Side-chain chemistry of a nanobody against an archaeal ASCH domain

The site considered here, on an archaeal ASCH domain-containing protein, mixes small aliphatic side chains with charged groups and exposed backbone. A binder must cover the nonpolar patches without leaving the neighbouring polar groups stripped of both water and partners. Every structure and binding outcome described below is a computational prediction, not a measurement.

The target sequence is: MLMLLFNRCLVEPILTGRKVETRRVWKRCLVKPNRVYTASTDYSRDGIFARLYIKYVKRQRLGEMSDEDAMLEGFSSLEEFKNVWVGCYGIDSWDPMLEVYVIGFKVVDATTATITHPECCCRAESPHSLMSPLPSQA

The starting nanobody is: QVQLQESGGGLVQAGGSLRLSCAASGSISSYYGTTWYRQAPGKQREWVATMFDNSLAAYASSVEGRFTLSRDNAKNTVYLQMNSLKPEDTAVYYCNLYQNRRQYWGQGTQVTVSS

This is the structural model for those sequences.
């Protein structure tokens, strides 16, 4: 079963309900609506922190995001979301024409988690995002 | 407009218990959940526990097994039962309610655990 990977800094936003969407740069959608997927911080069982029910999947270009969209991602503003995105994927990664999958979810099971508040320095938390080169590289 | 009032804090010896209350008033509609945070002097605010709108609860590992969430929907109140308290549980405890993409905070209640 596919695990949805998240940076450790996003665990608390998910478990408190502030983050209910994730945006993924995938060549094809890897999840389906009305299915439950394991959420983890790594590929090990020790990283598992929740199970997520997928409510919807839609497409969006990054340039169409609003402050409200950023709040669904668990950030206070679009500016904060952009800064984290660029920190994760590089200075040239914010392409307004880049199309992403928007995955809406809710928590349906949770495990005990150790929560730290590191800066949200997103490493490549989703292997599938890393396998999908950003269009701006061409 | 949502107002939150925490209560139930105080001074207790290690191994003791306290029950915190987070009473919500105002325009309560569909909401995602109620969260307890805590902050000790000189430290960052720490997530403690969340009760979701379907009564599922999640706990930080530092409190799991010792703290228990419950709620009384008739009073719009969430309770945090804190057992086997340790000096490191000393903090101001804050209640947070998340509704309609907005967060509402209480003013906090002090919990002091002496050894």
């Amino acid at each position: 079963m596919l695990m949805l990977l998240f940076n450790r800094c996003l665990v608390e936003p998910i478990l408190t309900g502030r983050k209910v969407e994730t945006r993924r740069v995938w060549k094809r959608c890897l999840v389906k609506p009305n299915r439950v997927y394991t959420a983890s911080t790594d590929y090990s069982r020790d990283g598992i922190f929740a199970r997520l029910y997928i409510k919807y999947v839609k497409r969006q270009r990054l340039g169409e995001m609003s402050d409200e969209d950023a709040m669904l991602e668990g950030f206070s503003s679009l500016e904060e979301f952009k800064n984290v995105w660029v920190g994760c994927y590089g200075i040239d990664s914010w392409d307004p024409m880049l199309e992403v999958y928007v995955i809406g979810f809710k928590v349906v099971d949770a495990t005990t988690a150790t929560i730290t508040h590191p800066e949200c320095c997103c490493r490549a938390e989703s292997p599938h995002s890393l396998m999908s080169p950003l269009p701006s590289q061409a | 407009q949502v107002q939150l009032q925490e209560s139930g804090g105080g001074l207790v010896q290690a191994g003791g218990s306290l029950r915190l209350s987070c009473a919500a008033s105002g325009s309560i509609s569909s909401y995602y959940g109620t969260t307890w945070y805590r902050q000790a002097p000189g430290k960052q605010r720490e997530w403690v526990a969340t009760m979701f709108d379907n009564s599922l609860a999640a706990y930080a590992s530092s409190v799991e097994g010792r703290f228990t969430l419950s709620r009384d929907n008739a009073k719009n109140t969430v309770y945090l039962q804190m057992n086997s308290l340790k000096p490191e549980d000393t903090a101001v405890y804050y209640c947070n309610l998340y509704q309609n993409r907005r967060q509402y905070w209480g003013q906090g209640t002090q919990v002091t655990v002496s050894s």

Numbering is sequential along each chain and follows no antibody scheme. Initially, the nanobody's framework meets target Glu12, Leu15 and the loop from Thr112 to Ile115. CDR2 covers target Leu15, Thr16 and the strand from Val107 to Asp109, while CDR3 reaches Gly17, Arg18, Glu68 and Leu72. All changes are made in the binder, and each mutant is built on and compared with the running best.

Changing Tyr32 to Met in CDR1 and Tyr98 to Thr in CDR3 is predicted to impair binding. Tyr32 only grazes target Gly17, whereas Tyr98 rests against Gly17 and Arg18. The mutant cannot be placed reliably, so loss of the ring at 98 is only a plausible cause.

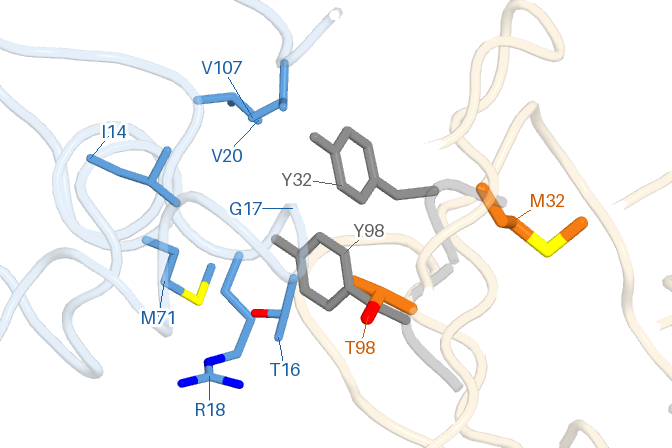
Tyr32 to Met and Tyr98 to Thr near target Thr16, Gly17 and Arg18, with old side chains gray, new ones orange and target residues blue. Only one of the repeated predictions is pictured each time, with dashes for its possible hydrogen bonds; the description keeps to bonds found in a majority of the models.

With Tyr98 to Ala and Arg101 to Lys, both in CDR3, predicted affinity falls. Alanine removes the ring, and lysine shortens a side chain that touches target Leu72 and forms a salt bridge with Glu68. No dependable complex emerges to show which matters more.

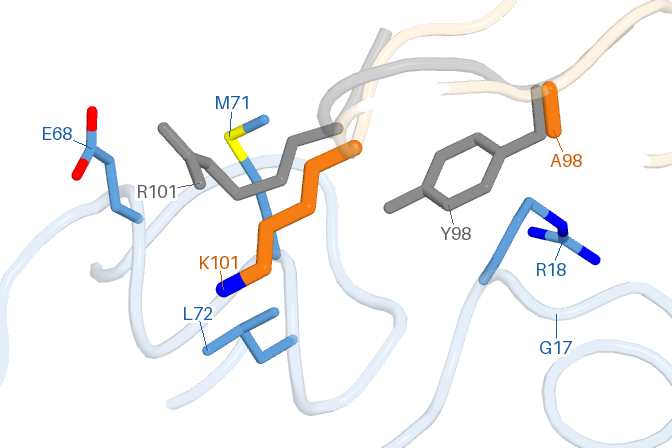
Tyr98 to Ala and Arg101 to Lys, overlaid on the earlier pose beside target Gly17, Arg18, Glu68 and Leu72.

Thr35 to Ser in CDR1 with Leu56 to Gly in CDR2 gives a poorer predicted binder. Thr35 scarcely reaches target Thr16, but Leu56 lies along Val107, Val108 and Asp109. Glycine would leave that strand uncovered, although the mutant's binding geometry is uncertain.

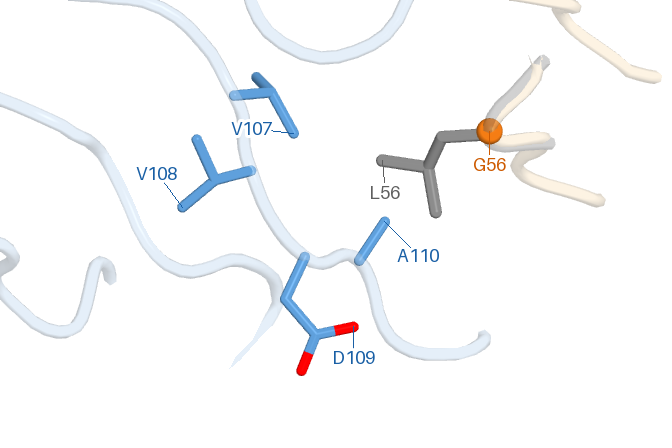
Leu56 to Gly, overlaid on the earlier pose beside target Val107 to Ala110.

When Leu56 to Phe accompanies Tyr98 to Phe, the modelled interface deteriorates. The changes affect the contacts with the target strand and with Gly17 and Arg18 at once, and there is no trustworthy structure to separate their effects.

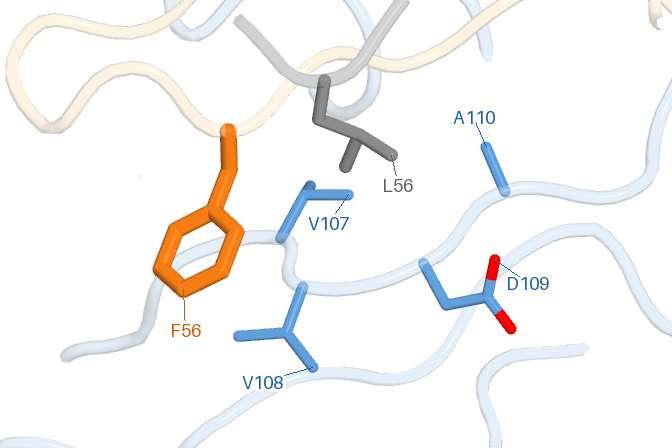
Leu56 to Phe beside target Val107, Val108 and Asp109.

Tyr98 to Phe alone is predicted to improve binding greatly, and this mutant becomes the running best. The ring still lies against target Gly17 and Arg18, so its contacts do not explain the gain; perhaps the hydroxyl was costly to bury. By comparison, Phe56 appears responsible for the preceding result, possibly through its bulk.

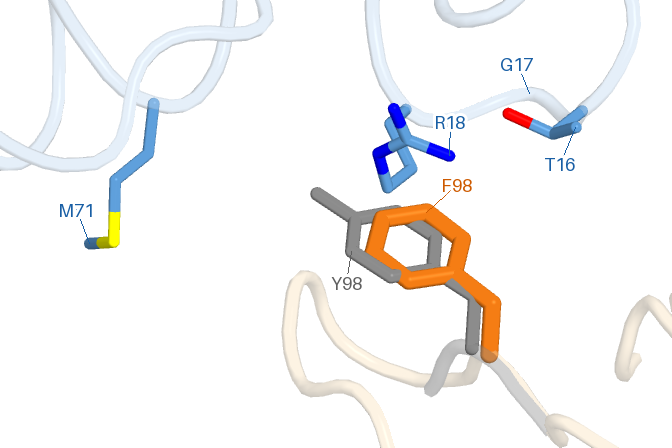
Tyr98 to Phe among target Thr16, Gly17, Arg18 and Met71.

The predicted effect of Tyr59 to Arg in CDR2 is negative. Tyr59 lightly brushes target Thr112 and Ala113, while Arg59 forms a main-chain hydrogen bond with Ala113. Binder Phe52 gains contact with target Thr16, but binder Thr50 loses a hydrogen bond that the running best makes to the backbone of target Leu15. That loss may outweigh the gains.

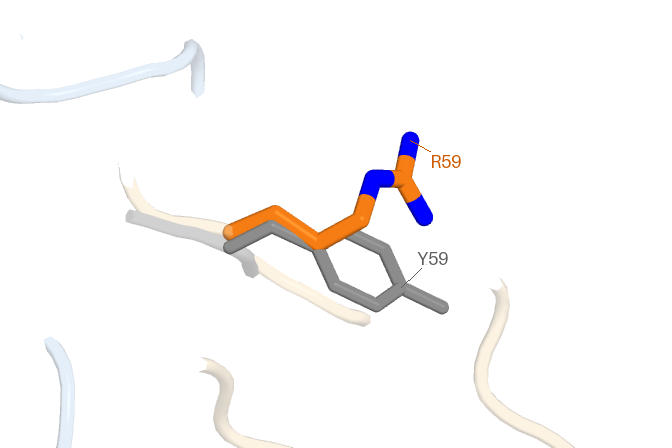
Tyr59 to Arg, with no target residue near enough to be drawn.

With Phe98 to Leu and Gln103 to Tyr in CDR3, predicted affinity falls sharply. Both original residues touch target Arg18, and the mutant has no reliable placement. Leucine may be a poor substitute for a flat ring, or tyrosine may crowd the arginine.

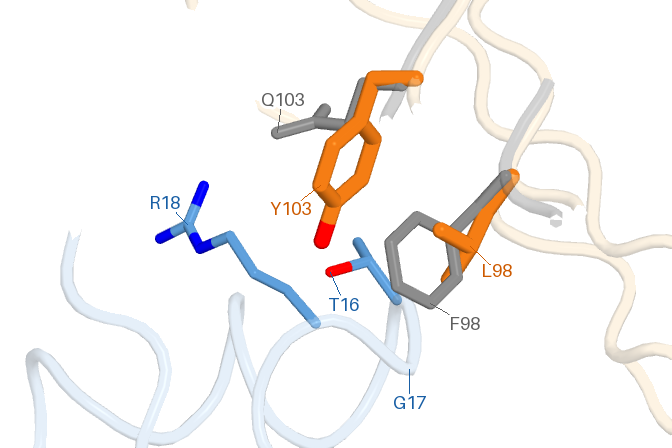
Phe98 to Leu and Gln103 to Tyr near target Thr16, Gly17 and Arg18.

Leu56 to Val combined with Phe98 to Ser makes a much poorer predicted binder. Valine shortens the side chain on the target strand, and serine replaces the ring over Gly17 and Arg18 with a small polar group. The latter is the more drastic chemical change, but the new contacts cannot be established.

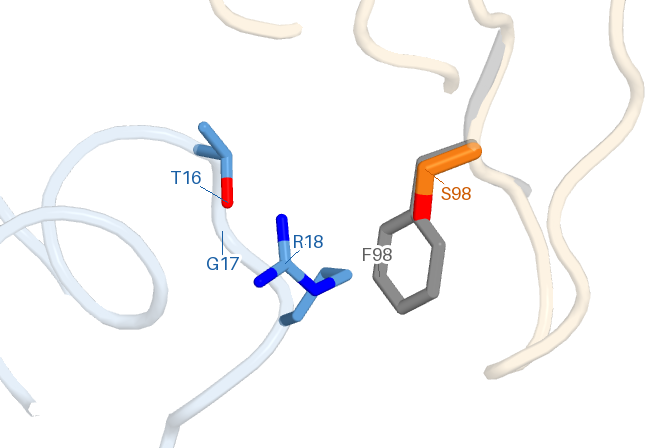
Phe98 to Ser, overlaid on the earlier pose beside target Thr16, Gly17 and Arg18.

Thr50 to Gln in CDR2 together with Gln103 to Trp is predicted to impair binding severely. Thr50 sits against target Leu15 and Thr16 and bonds to the Leu15 backbone, while Gln103 leans on target Arg18. Both replacements are larger and may not fit, though the complex is too uncertain to confirm this.

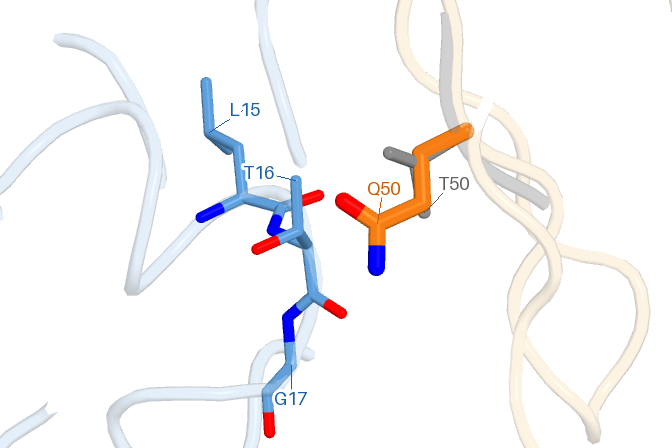
Thr50 to Gln, overlaid on the earlier pose beside target Leu15, Thr16 and Gly17.

With Gly33 to Ser in CDR1 and Leu56 to Val, the modelled interface improves, and both changes are carried forward. Where glycine had no consistent contact, Ser33 hydrogen-bonds to the backbone of target Thr16. Val56 retains target Val108 and Asp109 but releases Val107, whose backbone now bonds to binder Asn54. Binder Phe52 and Arg101 also gain contact with target Thr16 and Met71, respectively. Neither change is isolated, but tolerance of valine here suggests that Ser98 was the liability in their earlier pairing.

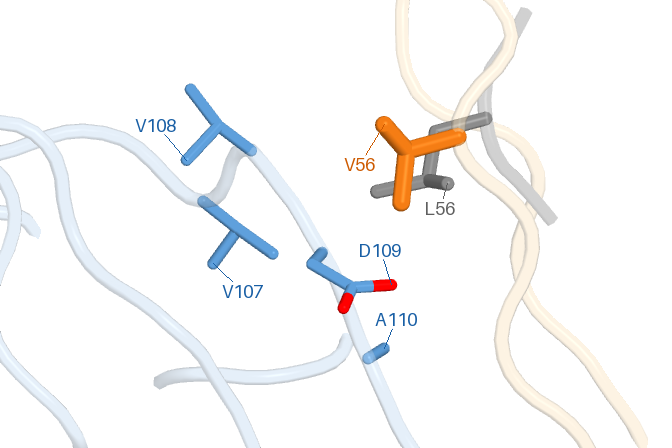
Leu56 to Val beside target Val107, Val108, Asp109 and Ala110.

Phe52 to Thr and Ala58 to Met, both in CDR2, have a strongly negative predicted effect. Phe52 covers target Leu15, Thr16, Gly17 and Val107, whereas threonine only skims Leu15. Met58 meets target Leu15 and Ala110 more fully than alanine, and binder Arg101 gains hydrogen bonds to the target backbone, but binder Thr50 and Val56 lose target Leu15 and Asp109, respectively. Reduced nonpolar cover at 52 is one possible cause, and crowding at 58 another.

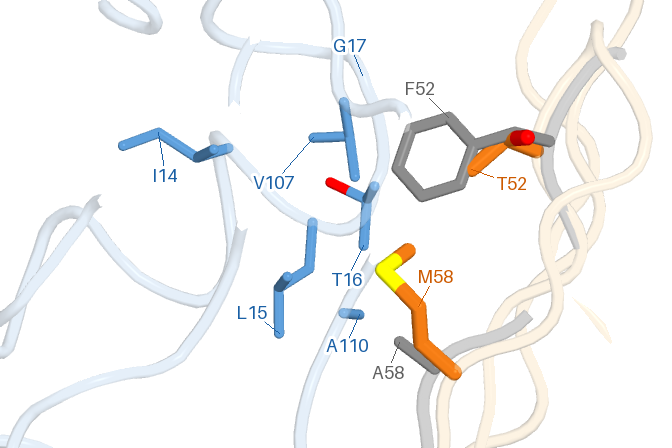
Phe52 to Thr and Ala58 to Met near target Leu15, Thr16, Val107 and Ala110.

On changing Ser33 to Gly and Phe98 to Asp, predicted affinity falls steeply. Glycine removes the hydroxyl that bonds to target Thr16, and aspartate puts a charge where the ring meets target Gly17 and Arg18. Any attraction to the arginine seems insufficient, although no credible structure is available.

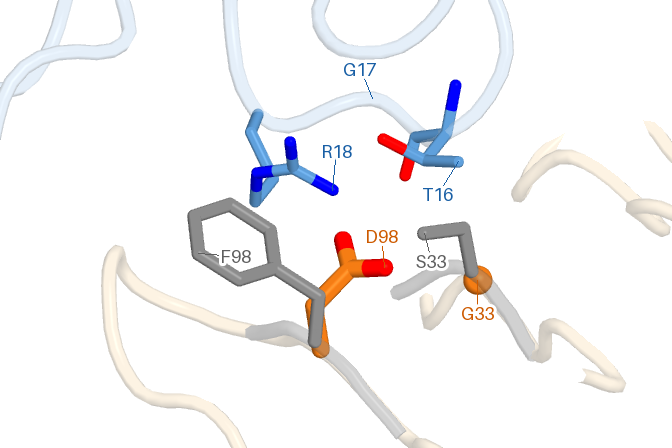
Ser33 to Gly and Phe98 to Asp, overlaid on the earlier pose beside target Thr16, Gly17 and Arg18.

Phe52 to Leu with Ala57 to Leu, both in CDR2, gives a better predicted binder and the new running best. Of the ring's contacts, Leu52 keeps only target Val107, and Leu57, like alanine, hardly reaches target Ala110. Binder Ser33 and Ala58 settle against target Thr16 and Leu15, respectively, and binder Arg101 bonds to the backbone of target Gly17, while binder Thr50 and Asn54 lose their hydrogen bonds to the target. This mixed exchange does not clearly explain the gain.

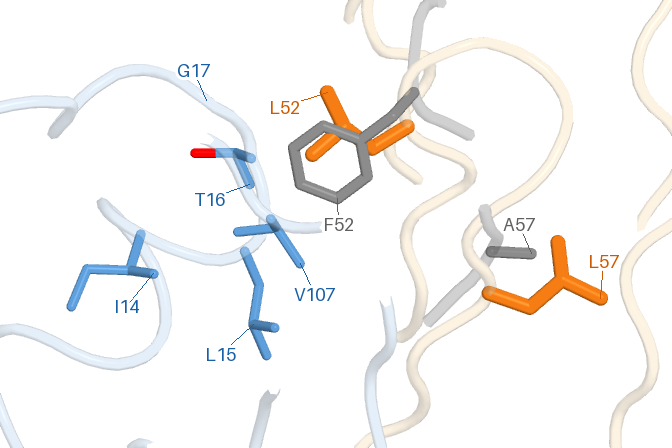
Phe52 to Leu and Ala57 to Leu, shown with target Leu15, Thr16, Gly17 and Val107.

After Ala58 to Tyr and Gln103 to Glu, the modelled interface deteriorates markedly. Tyr58 keeps alanine's contact with target Leu15, bonds to its backbone and reaches Ala110, while Glu103 forms a salt bridge with target Arg18. Despite these and other new contacts, binder Trp47 loses target Leu15, and binder Ser61 and Arg101 lose hydrogen bonds to target Ala113 and Gly17. The larger ring may displace the surrounding interface.

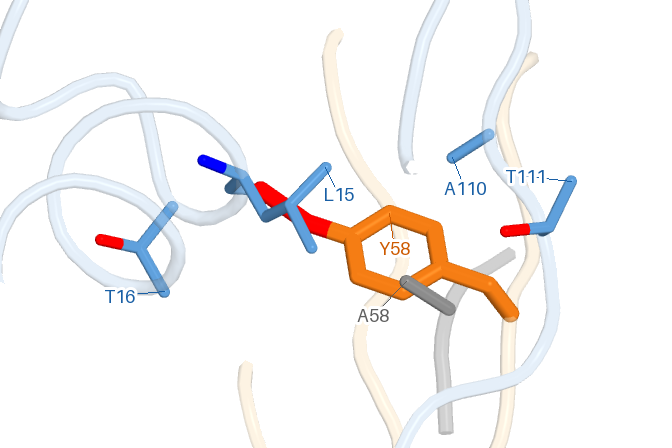
Ala58 to Tyr beside target Leu15, Thr16, Ala110 and Thr111.

Leu52 to Lys alone is predicted to impair binding greatly. Lysine gives up the contact with target Val107 and merely brushes Leu15 and Gly17, and binder Ser33 no longer rests on target Thr16. A charged group probably suits this nonpolar patch poorly.

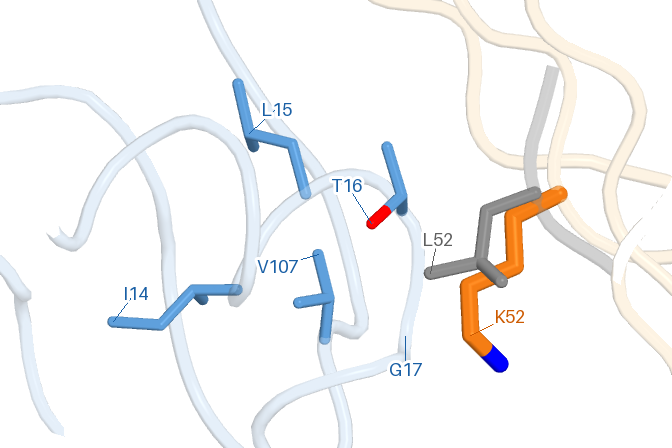
Leu52 to Lys among target Leu15, Thr16, Gly17 and Val107.

The best design overall carries Ser33, Leu52, Val56, Leu57 and Phe98. It is a far better predicted binder than the starting nanobody, and its interface is modelled with confidence.

Its sequence is: QVQLQESGGGLVQAGGSLRLSCAASGSISSYYSTTWYRQAPGKQREWVATMLDNSVLAYASSVEGRFTLSRDNAKNTVYLQMNSLKPEDTAVYYCNLFQNRRQYWGQGTQVTVSS

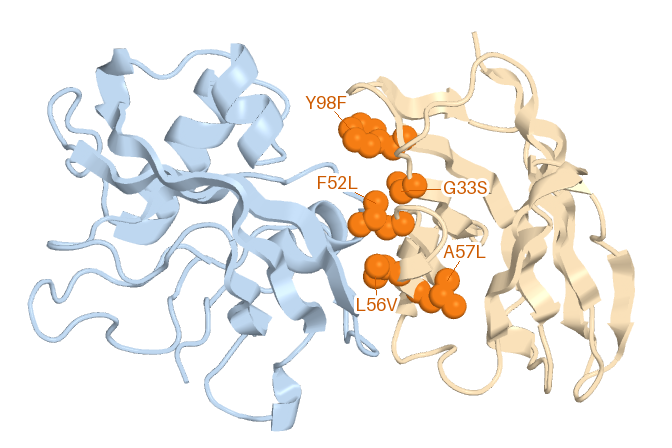
The final complex, with the target pale blue, the binder pale orange and the changed side chains as orange spheres.

For this target, the predictions most clearly favor phenylalanine at binder position 98, against target Gly17 and Arg18. It outperforms tyrosine directly, and every mutant lacking the ring fares worse, although each has a second change. Along the target strand from Val107 to Ala110, they favor moderate aliphatic side chains, leucine at 52 and valine at 56. Small residues, Ser33, Thr50 and Ala58, appear to suit the surface around target Leu15 and Thr16.

The remaining modelled interface rests on unchanged residues. Binder Tyr37 bonds to target Glu12 and Arg18, Trp47 covers target Leu15 and Ile115, Tyr59 and Ser61 pair with the backbone of target Ala113, and Arg101 bonds to that of target Gly17, Arg18 and Met71. The predictions disfavor lysine at 52, phenylalanine at 56 and arginine at 59. Less certainly, because the changes come in pairs, they also disfavor threonine at 52, glycine at 56 and added bulk at 50, 58 or 103.